Designing a minibinder against a peptidase inhibitor family I36 protein

The target was a peptidase inhibitor family I36 protein from Streptosporangiales, possibly a single domain of it. The site was made of loops, with aromatic and aliphatic side chains set among polar ones.

Target sequence: MSIKARTRFAIVAAAVGIAATTLAGSTAAQAKQATQATQAGGTYLGCPYGAVCIYTDTTFSHRTQTFWSYGPHNLVNQFGRRPVVNNQYGGATATLCYGYNGVNCDPGWTLPPVEGTACIACYSLPDLTPFNSIVLNRP

Starting binder, 89 residues: MTRKELIKATAKVLKEKGDEMKKLIRELKKNPNLLEEVKEAFKKIFKKAAGVELDEVIIILMPEEAVAIIIVEKKGINVGFTLPYDEVQ

This is the structural model for those sequences.
């Protein structure tokens, strides 16, 4: 089952086969979307469409920070290897930065989004200890 | 190897061997005792299809979503992707 999209604003639901307890959609396509990680427009691994999410561990059950707006966001108490999911729309990437407020970003830790990439590297398990912010880049 | 290169290798592996990996995940769902064997099979697949010798493979089954979460790692860099394993749902 399938997709949708939703508002870029704050609330999204249109999930397909991921965190299914929180997912829903209406006119959607019904495809084997997970193969291509093409659940674009919906919640992915519990991360709402339009957001970048950080989780405590690889169960993806406890989301500690959620970011919505483009630009820098400081990380709070994020130590050790933590899953980071980029579910932004429009091809928007997210980049981890060693300084606060988007200073000293590491282009090697740029996450492409679920949408448009089949979610290859749209999430990863970086050691967040040296990072102090993440920049949500405009497309 | 850079993270960008690992991303490209992963894309290549998924394109060439994605169905094989999904079959392995379905077998793991049926028999969780196969976890280490499936991890080793994924390492062999990455080496054969993309020439990448992974250090670690993390596999997490999400049965309610009918997907497996896969994270592959080499020398401190990693890349995540998902594999659906339930073709009837």
């Amino acid at each position: 089952m399938s997709i949708k999209a939703r508002t870029r604003f704050a609330i999204v639901a249109a999930a397909v086969g991921i965190a299914a307890t929180t997912l829903a959609g209406s006119t959607a396509a019904q495809a084997k979307q997970a193969t291509q990680a093409t659940q674009a427009g919906g919640t992915y691994l519990g991360c709402p469409y339009g957001a970048v999410c950080i989780y405590t561990d690889t169960t993806f059950s406890h989301r500690t920070q959620t970011f919505w707006s483009y630009g820098p966001h400081n990380l709070v108490n994020q130590f050790g290897r933590r899953p980071v999911v980029n579910n932004q729309y429009g091809g928007a990437t997210a980049t981890l930065c060693y300084g606060y407020n988007g200073v000293n970003c590491d282009p090697g830790w740029t996450l492409p989004p679920v949408e448009g990439t089949a979610c290859i590297a749209c999430y990863s398990l970086p050691d967040l200890t040296p990072f102090n912010s993440i920049v949500l880049n405009r497309p | 190897m850079t993270r960008k290169e690992l991303i490209k290798a992963t894309a290549k592996v998924l394109k060439e061997k994605g169905d094989e990996m999904k079959k392995l995940i379905r077998e793991l769902k049926k028999n969780p005792n196969l976890l280490e064997e499936v991890k080793e099979a994924f390492k062999k697949i990455f080496k054969k299809a993309a020439g990448v010798e992974l250090d670690e493979v993390i596999i997490i089954l999400m049965p309610e979503e009918a997907v497996a979460i896969i994270i592959v790692e080499k020398k401190g860099i990693n890349v995540g992707f998902t594999l659906p394993y339930d073709e009837v749902q």

In the starting model, the binder's third strand ran along the target's Ala121 to Leu125, held by backbone hydrogen bonds. Its second strand covered the target's Leu45, Phe60 and Tyr123, and its first helix lay against Trp109, Ile120 and Ala121. Every structure and every effect on binding described here was computed, and none was measured. Each trial made replacements in the current lead, initially the starting binder, and was compared with it.

Trial 1. I69V was predicted to be neutral, and the starting binder remained the current lead. The pose shifted, but the smaller valine on the second strand still reached the target's Leu45, Phe60 and Tyr123, so isoleucine's extra carbon seemed dispensable.

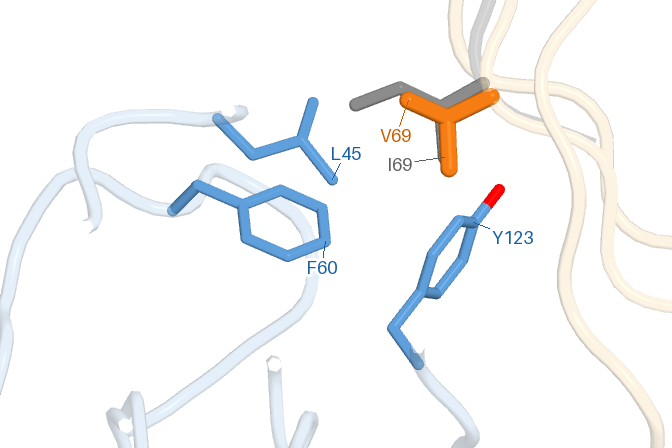
I69V near the target's Leu45, Phe60 and Tyr123, with the old side chain gray, the new one orange and target residues blue. Dashes in these pictures mark polar contacts in a single prediction; the text counts only contacts that most of the models share.

Trial 2. N78H+Q89N came out far behind in the prediction and was dropped. The binder's Asn78, on the third strand, had rested against the target's Leu125 and hydrogen-bonded to its backbone, while Gln89 had no lasting contact. The variant could not be placed reliably. A bulkier ring at 78 was the likelier cause, though it was not tested alone.

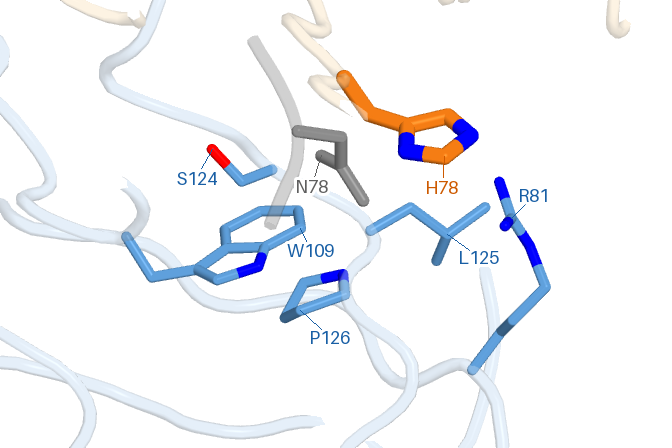
N78H beside the target's Trp109, Ser124 and Leu125.

Trial 3. I60M made little difference to predicted binding and was not kept. On the first strand, isoleucine had touched the target's Thr58; the longer, more flexible methionine met Thr59 in a shifted pose, apparently an even trade.

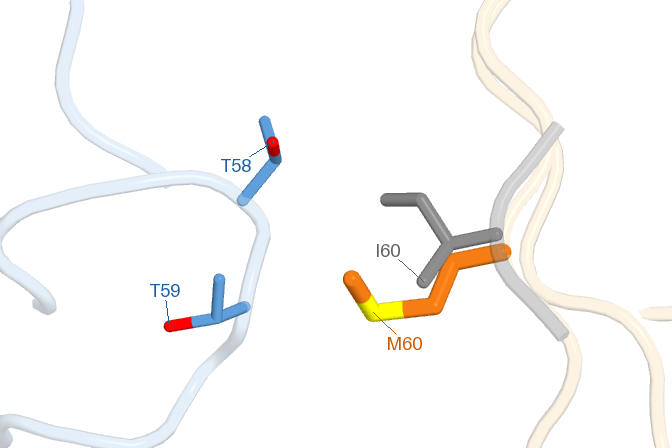
I60M with the target's Thr58 and Thr59.

Trial 4. T82S+L83I+V88I was predicted to bind better and became the current lead. The binder's Thr82, on the third strand, had hydrogen-bonded to the target's Tyr44 and leaned on Tyr123, whereas serine only grazed them. Positions 83 and 88 had no persistent contact before or after. The pose shifted, and the binder's Glu56 gained a salt bridge to the target's Arg81. Better seating may have helped, but no single replacement could be credited.

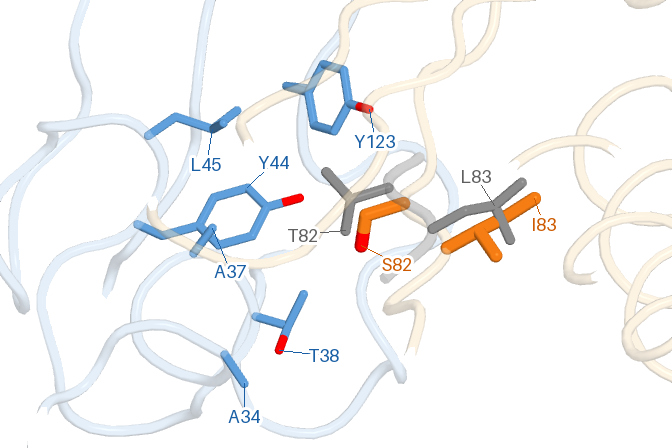
T82S and L83I near the target's Tyr44, Leu45 and Tyr123.

Trial 5. I69V, tried on this new background, came out ahead in the prediction and was carried forward. Isoleucine had touched the target's Leu45 and Tyr123; valine touched Phe60 and Tyr123. As the binder moved, its Met62 reached Phe60 and the Glu56 salt bridge disappeared. The contrast with trial 1 suggested that the value of a smaller side chain depended on the rest of the binder.

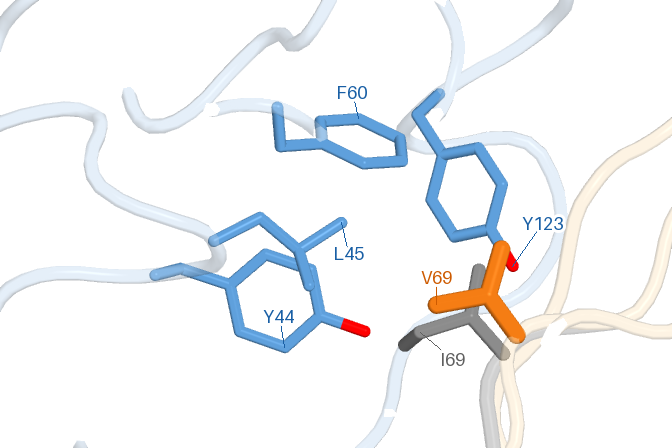
I69V among the target's Tyr44, Leu45, Phe60 and Tyr123.

Trial 6. R3K+G80A+S82D was predicted to be strongly deleterious and was discarded. The binder's Arg3, on the first helix, had lain against the target's Trp109 and hydrogen-bonded to Ser124 and the Thr110 backbone. Gly80 had paired with the backbone of the target's Ala121 and Tyr123, and Ser82 had by now bonded to Tyr44. No dependable pose emerged. Losing arginine's flat, bond-rich tip, crowding the paired strand or adding a charge at 82 could each have contributed.

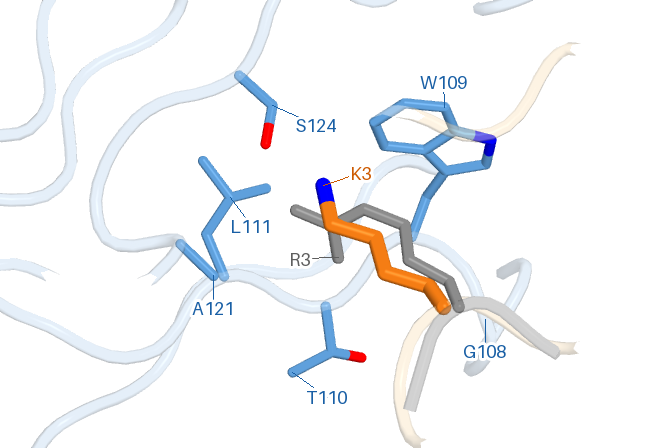
R3K, overlaid on the earlier pose, near the target's Trp109, Thr110 and Ser124.

Trial 7. R3Q+E73S+S82E was predicted to diminish binding sharply, so the current lead stood. Besides altering the binder's Arg3 and Ser82, it removed Glu73, a loop residue that had formed a salt bridge with the target's Arg81. Serine could not supply that charge, but with the variant's placement uncertain, the blame could not be divided.

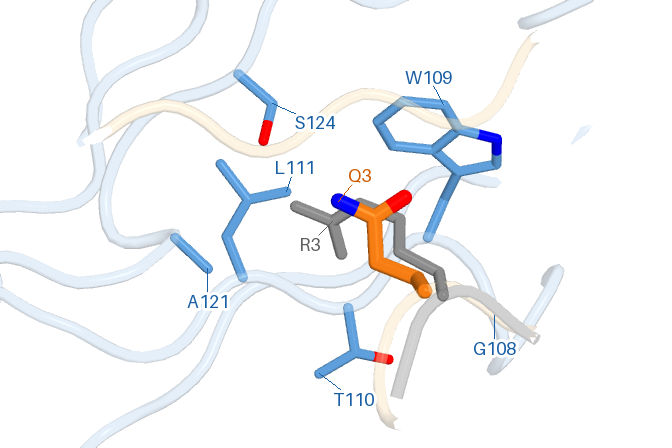
R3Q, overlaid on the earlier pose, near the target's Gly108, Trp109 and Ser124.

Trial 8. I70L+E73D+F81G fell far behind in the prediction and was set aside. The binder's Ile70 and Phe81 had both hydrogen-bonded through their backbones to the target's Tyr123, and the variant had no convincing pose. Leucine and especially glycine favor strands less than the residues they replaced, which may have loosened the sheet. The shorter aspartate may also have struggled to reach the target's Arg81.

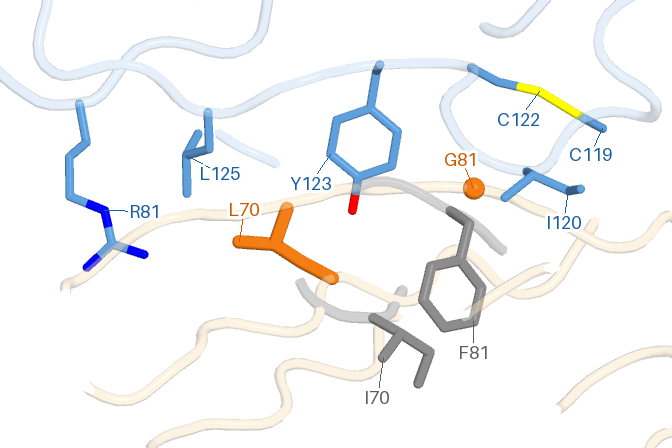
F81G and I70L near the target's Cys122, Tyr123 and Leu125.

Trial 9. I60T+S82T was predicted to bind worse and was not adopted. The binder's Thr60 exchanged a packing contact with the target's Thr58 for a hydrogen bond. At 82, serine's bond to Tyr44 gave way to glancing contacts with Tyr44, Cys119 and Tyr123. This agreed with trial 4 in hinting that serine suited the spot better, although neither trial isolated it.

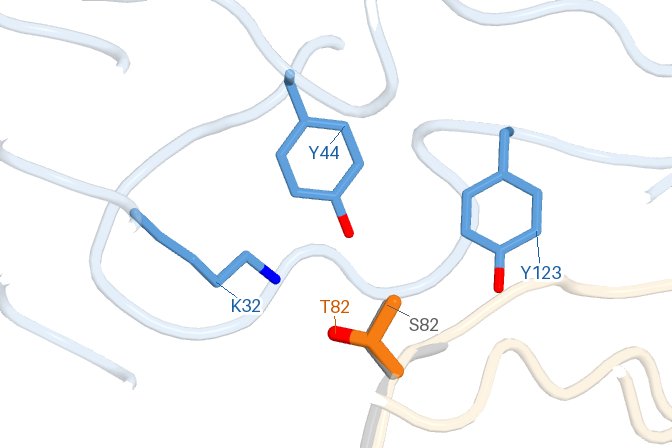
S82T near the target's Tyr44 and Tyr123, with the old binder overlaid on the new pose.

Trial 10. M21F+M62K was predicted to boost binding, and the variant took over as the current lead. On the first strand, Lys62 kept methionine's contact with the target's Phe60 and added hydrogen bonds to Ser61 and the backbone of Thr59 and Phe60. Lysine suits such a spot, since its carbon chain can lie on a ring while its amine reaches oxygens. The binder's Ile60 moved from Thr58 to Thr59 and Phe60, and Ile71 also met Phe60. Position 21, in the first helix, stayed off the interface, but an indirect contribution remained possible.

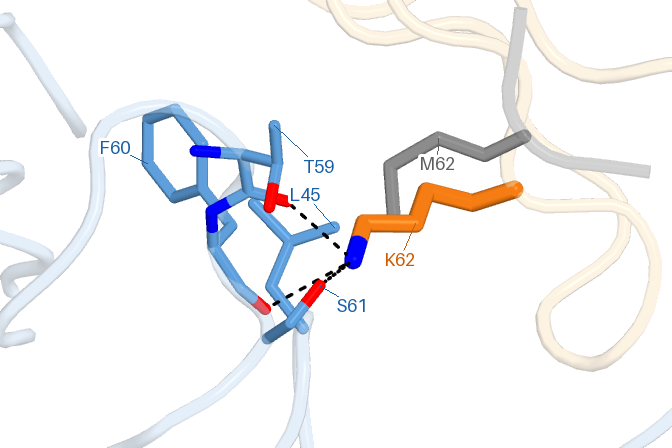
M62K beside the target's Thr59, Phe60 and Ser61.

Trial 11. With R3Q+A11P, the design was predicted to bind much worse, and it was abandoned. The binder's Gln3 retained contacts with the target's Gly108, Trp109 and Thr110 but lacked arginine's bond to Ser124. Pro11 touched Ile120 as alanine had. In the shifted pose, the binder's Ile77 reached Trp109 and Asn78 lost its backbone bond to Ser124. Proline disrupts helices, so it may have mattered as much as the missing arginine.

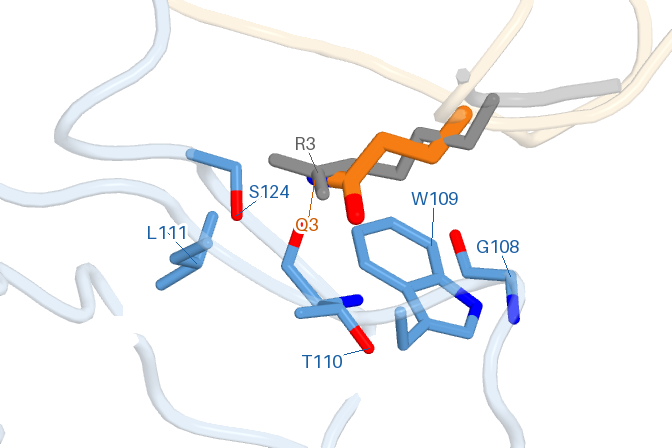
R3Q near the target's Trp109, Thr110 and Ser124, with the old binder overlaid on the new pose.

Trial 12. R3K+I70V+S82Q came out well behind in the prediction, a large loss that left the current lead unchanged. The binder's Ser82 had been bonding to the target's Tyr44 and the Cys119 backbone, Ile70 to Tyr123, and Arg3 to the Gly108 to Thr110 stretch and Ser124. The variant found no trustworthy position. Lysine's charge may not have substituted for arginine's shape, or glutamine may have been too long.

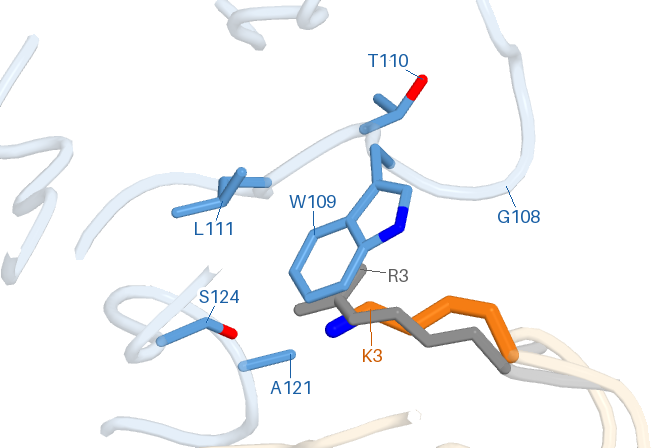
R3K, overlaid on the earlier pose, with the target's Gly108, Trp109, Thr110 and Ser124.

Trial 13. N78Q+S82A was predicted to be highly deleterious and was rejected. The binder's Asn78 had bonded to the target's Ser124 and Leu125, and Ser82 to Tyr44 and Cys119. The variant's binding mode was unresolved. Lengthening the amide and removing the hydroxyl may have disturbed both ends of the third strand's hold.

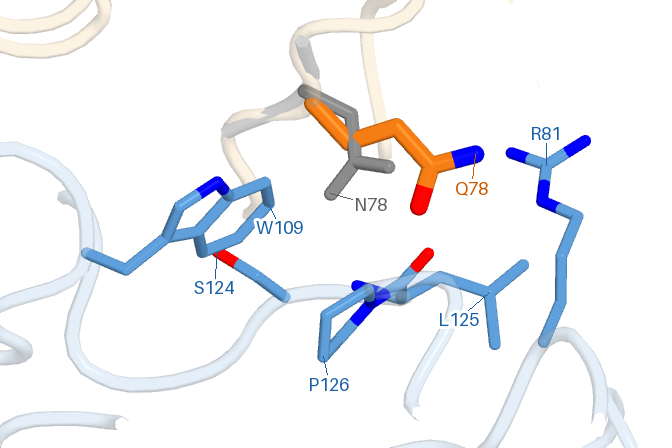
N78Q, overlaid on the earlier pose, near the target's Ser124, Leu125 and Pro126.

Trial 14. E65G+V67L was predicted to be beneficial and gave the next current lead. On the second strand, Gly65 gave up glutamate's contact with the target's Leu45. Val67 had only brushed Leu45, but leucine reached Leu45, Phe60 and Tyr123, and the binder's Ala68 gained a backbone bond to Tyr123. Its Ile60 returned to Thr58, and Lys62 lost the bond to Phe60. Fuller coverage of the hydrophobic patch was a plausible explanation, though glycine may have helped.

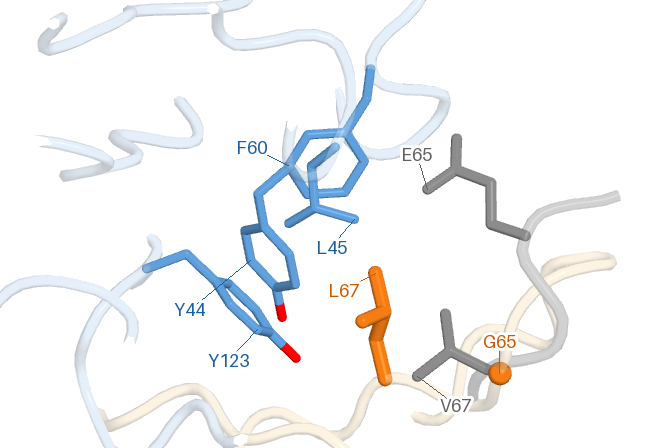
V67L and E65G near the target's Leu45, Phe60 and Tyr123, with the old binder overlaid on the new pose.

Trial 15. A68G+E73K+N78Q was predicted to diminish binding greatly and was not retained. The binder's Gly68 preserved the backbone bond to the target's Tyr123, and Gln78 kept asparagine's contacts with Leu125 while adding Trp109. The clearest loss was the salt bridge to the target's Arg81, as Lys73 made no lasting contact. Charge reversal was thus a reasonable suspect, alongside a more flexible strand and a longer amide.

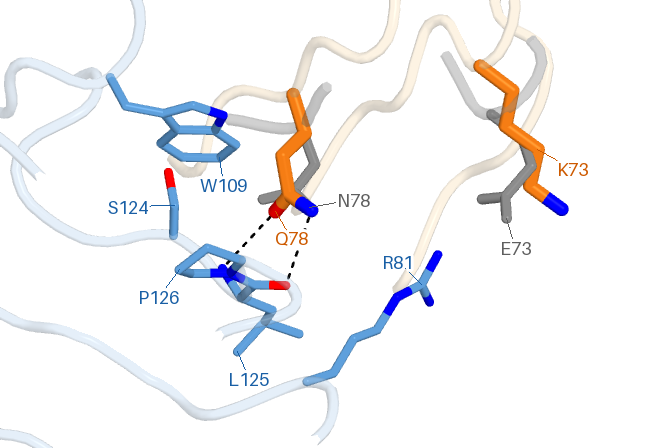
N78Q and E73K with the target's Arg81, Trp109 and Leu125.

Trial 16. K44E+G65E+L67T came out behind in the prediction and was left out. Position 44, in the binder's second helix, remained away from the target. Glu65 regained the target's Leu45, but the small, polar Thr67 only skimmed it and lost Phe60 and Tyr123. The pose shifted and the binder's Ala68 lost its bond to Tyr123. New contacts from its Ile60, Lys62 and Val69 apparently did not compensate, which supported the reading of trial 14.

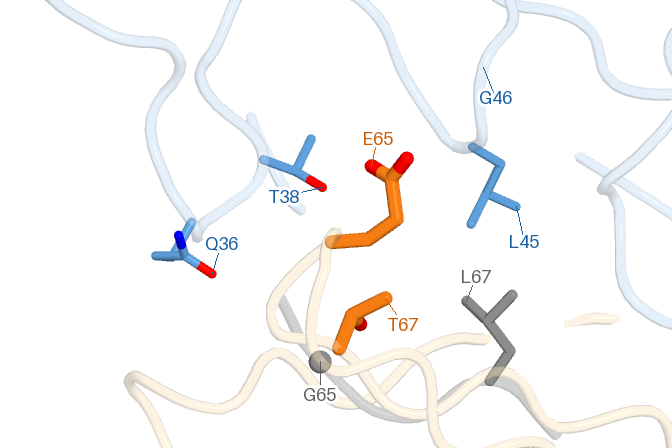
L67T and G65E near the target's Leu45 and Gly46, with the old binder overlaid on the new pose.

The best design overall was that of trial 14, carrying M21F+M62K+E65G+V67L+I69V+T82S+L83I+V88I. It was predicted to bind far better than the starting binder, with a confidently modelled interface.

Final sequence: MTRKELIKATAKVLKEKGDEFKKLIRELKKNPNLLEEVKEAFKKIFKKAAGVELDEVIIILKPEGALAVIIVEKKGINVGFSIPYDEIQ

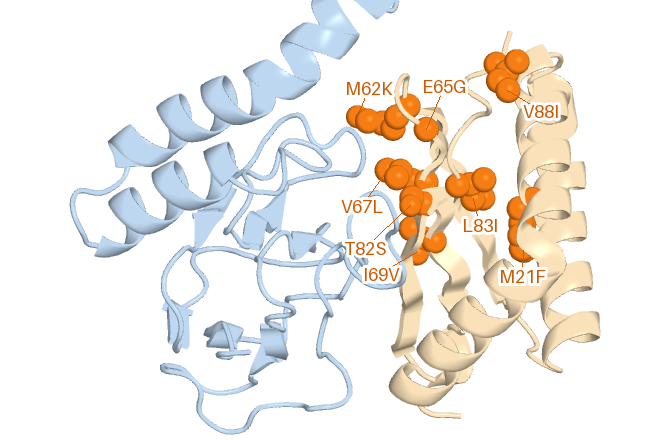
The final complex, with the target pale blue, the binder pale orange and side chains that differ from the start as orange spheres.

The predictions favored a binder whose third strand paired with the target's Cys119 to Leu125, with a short amide at binder position 78, glycine at 80, phenylalanine at 81 and a small hydroxyl at 82. They favored leucine at 67 over the target's Leu45, Phe60 and Tyr123, a compact valine at 69, a hydrophobic residue at 60 and lysine at 62 reaching the Thr59 backbone. The binder's Arg3 held the Trp109 loop and its Glu73 paired with the target's Arg81, while its Ile7, Thr10 and Leu14, never varied, covered Ile120 and Ala121.

The predictions argued against replacing the binder's Arg3, Glu73 or Asn78, putting long or acidic side chains at 82, using a small polar residue at 67, or introducing proline into the first helix. Most of those replacements came in groups, so these were leanings rather than separately established rules.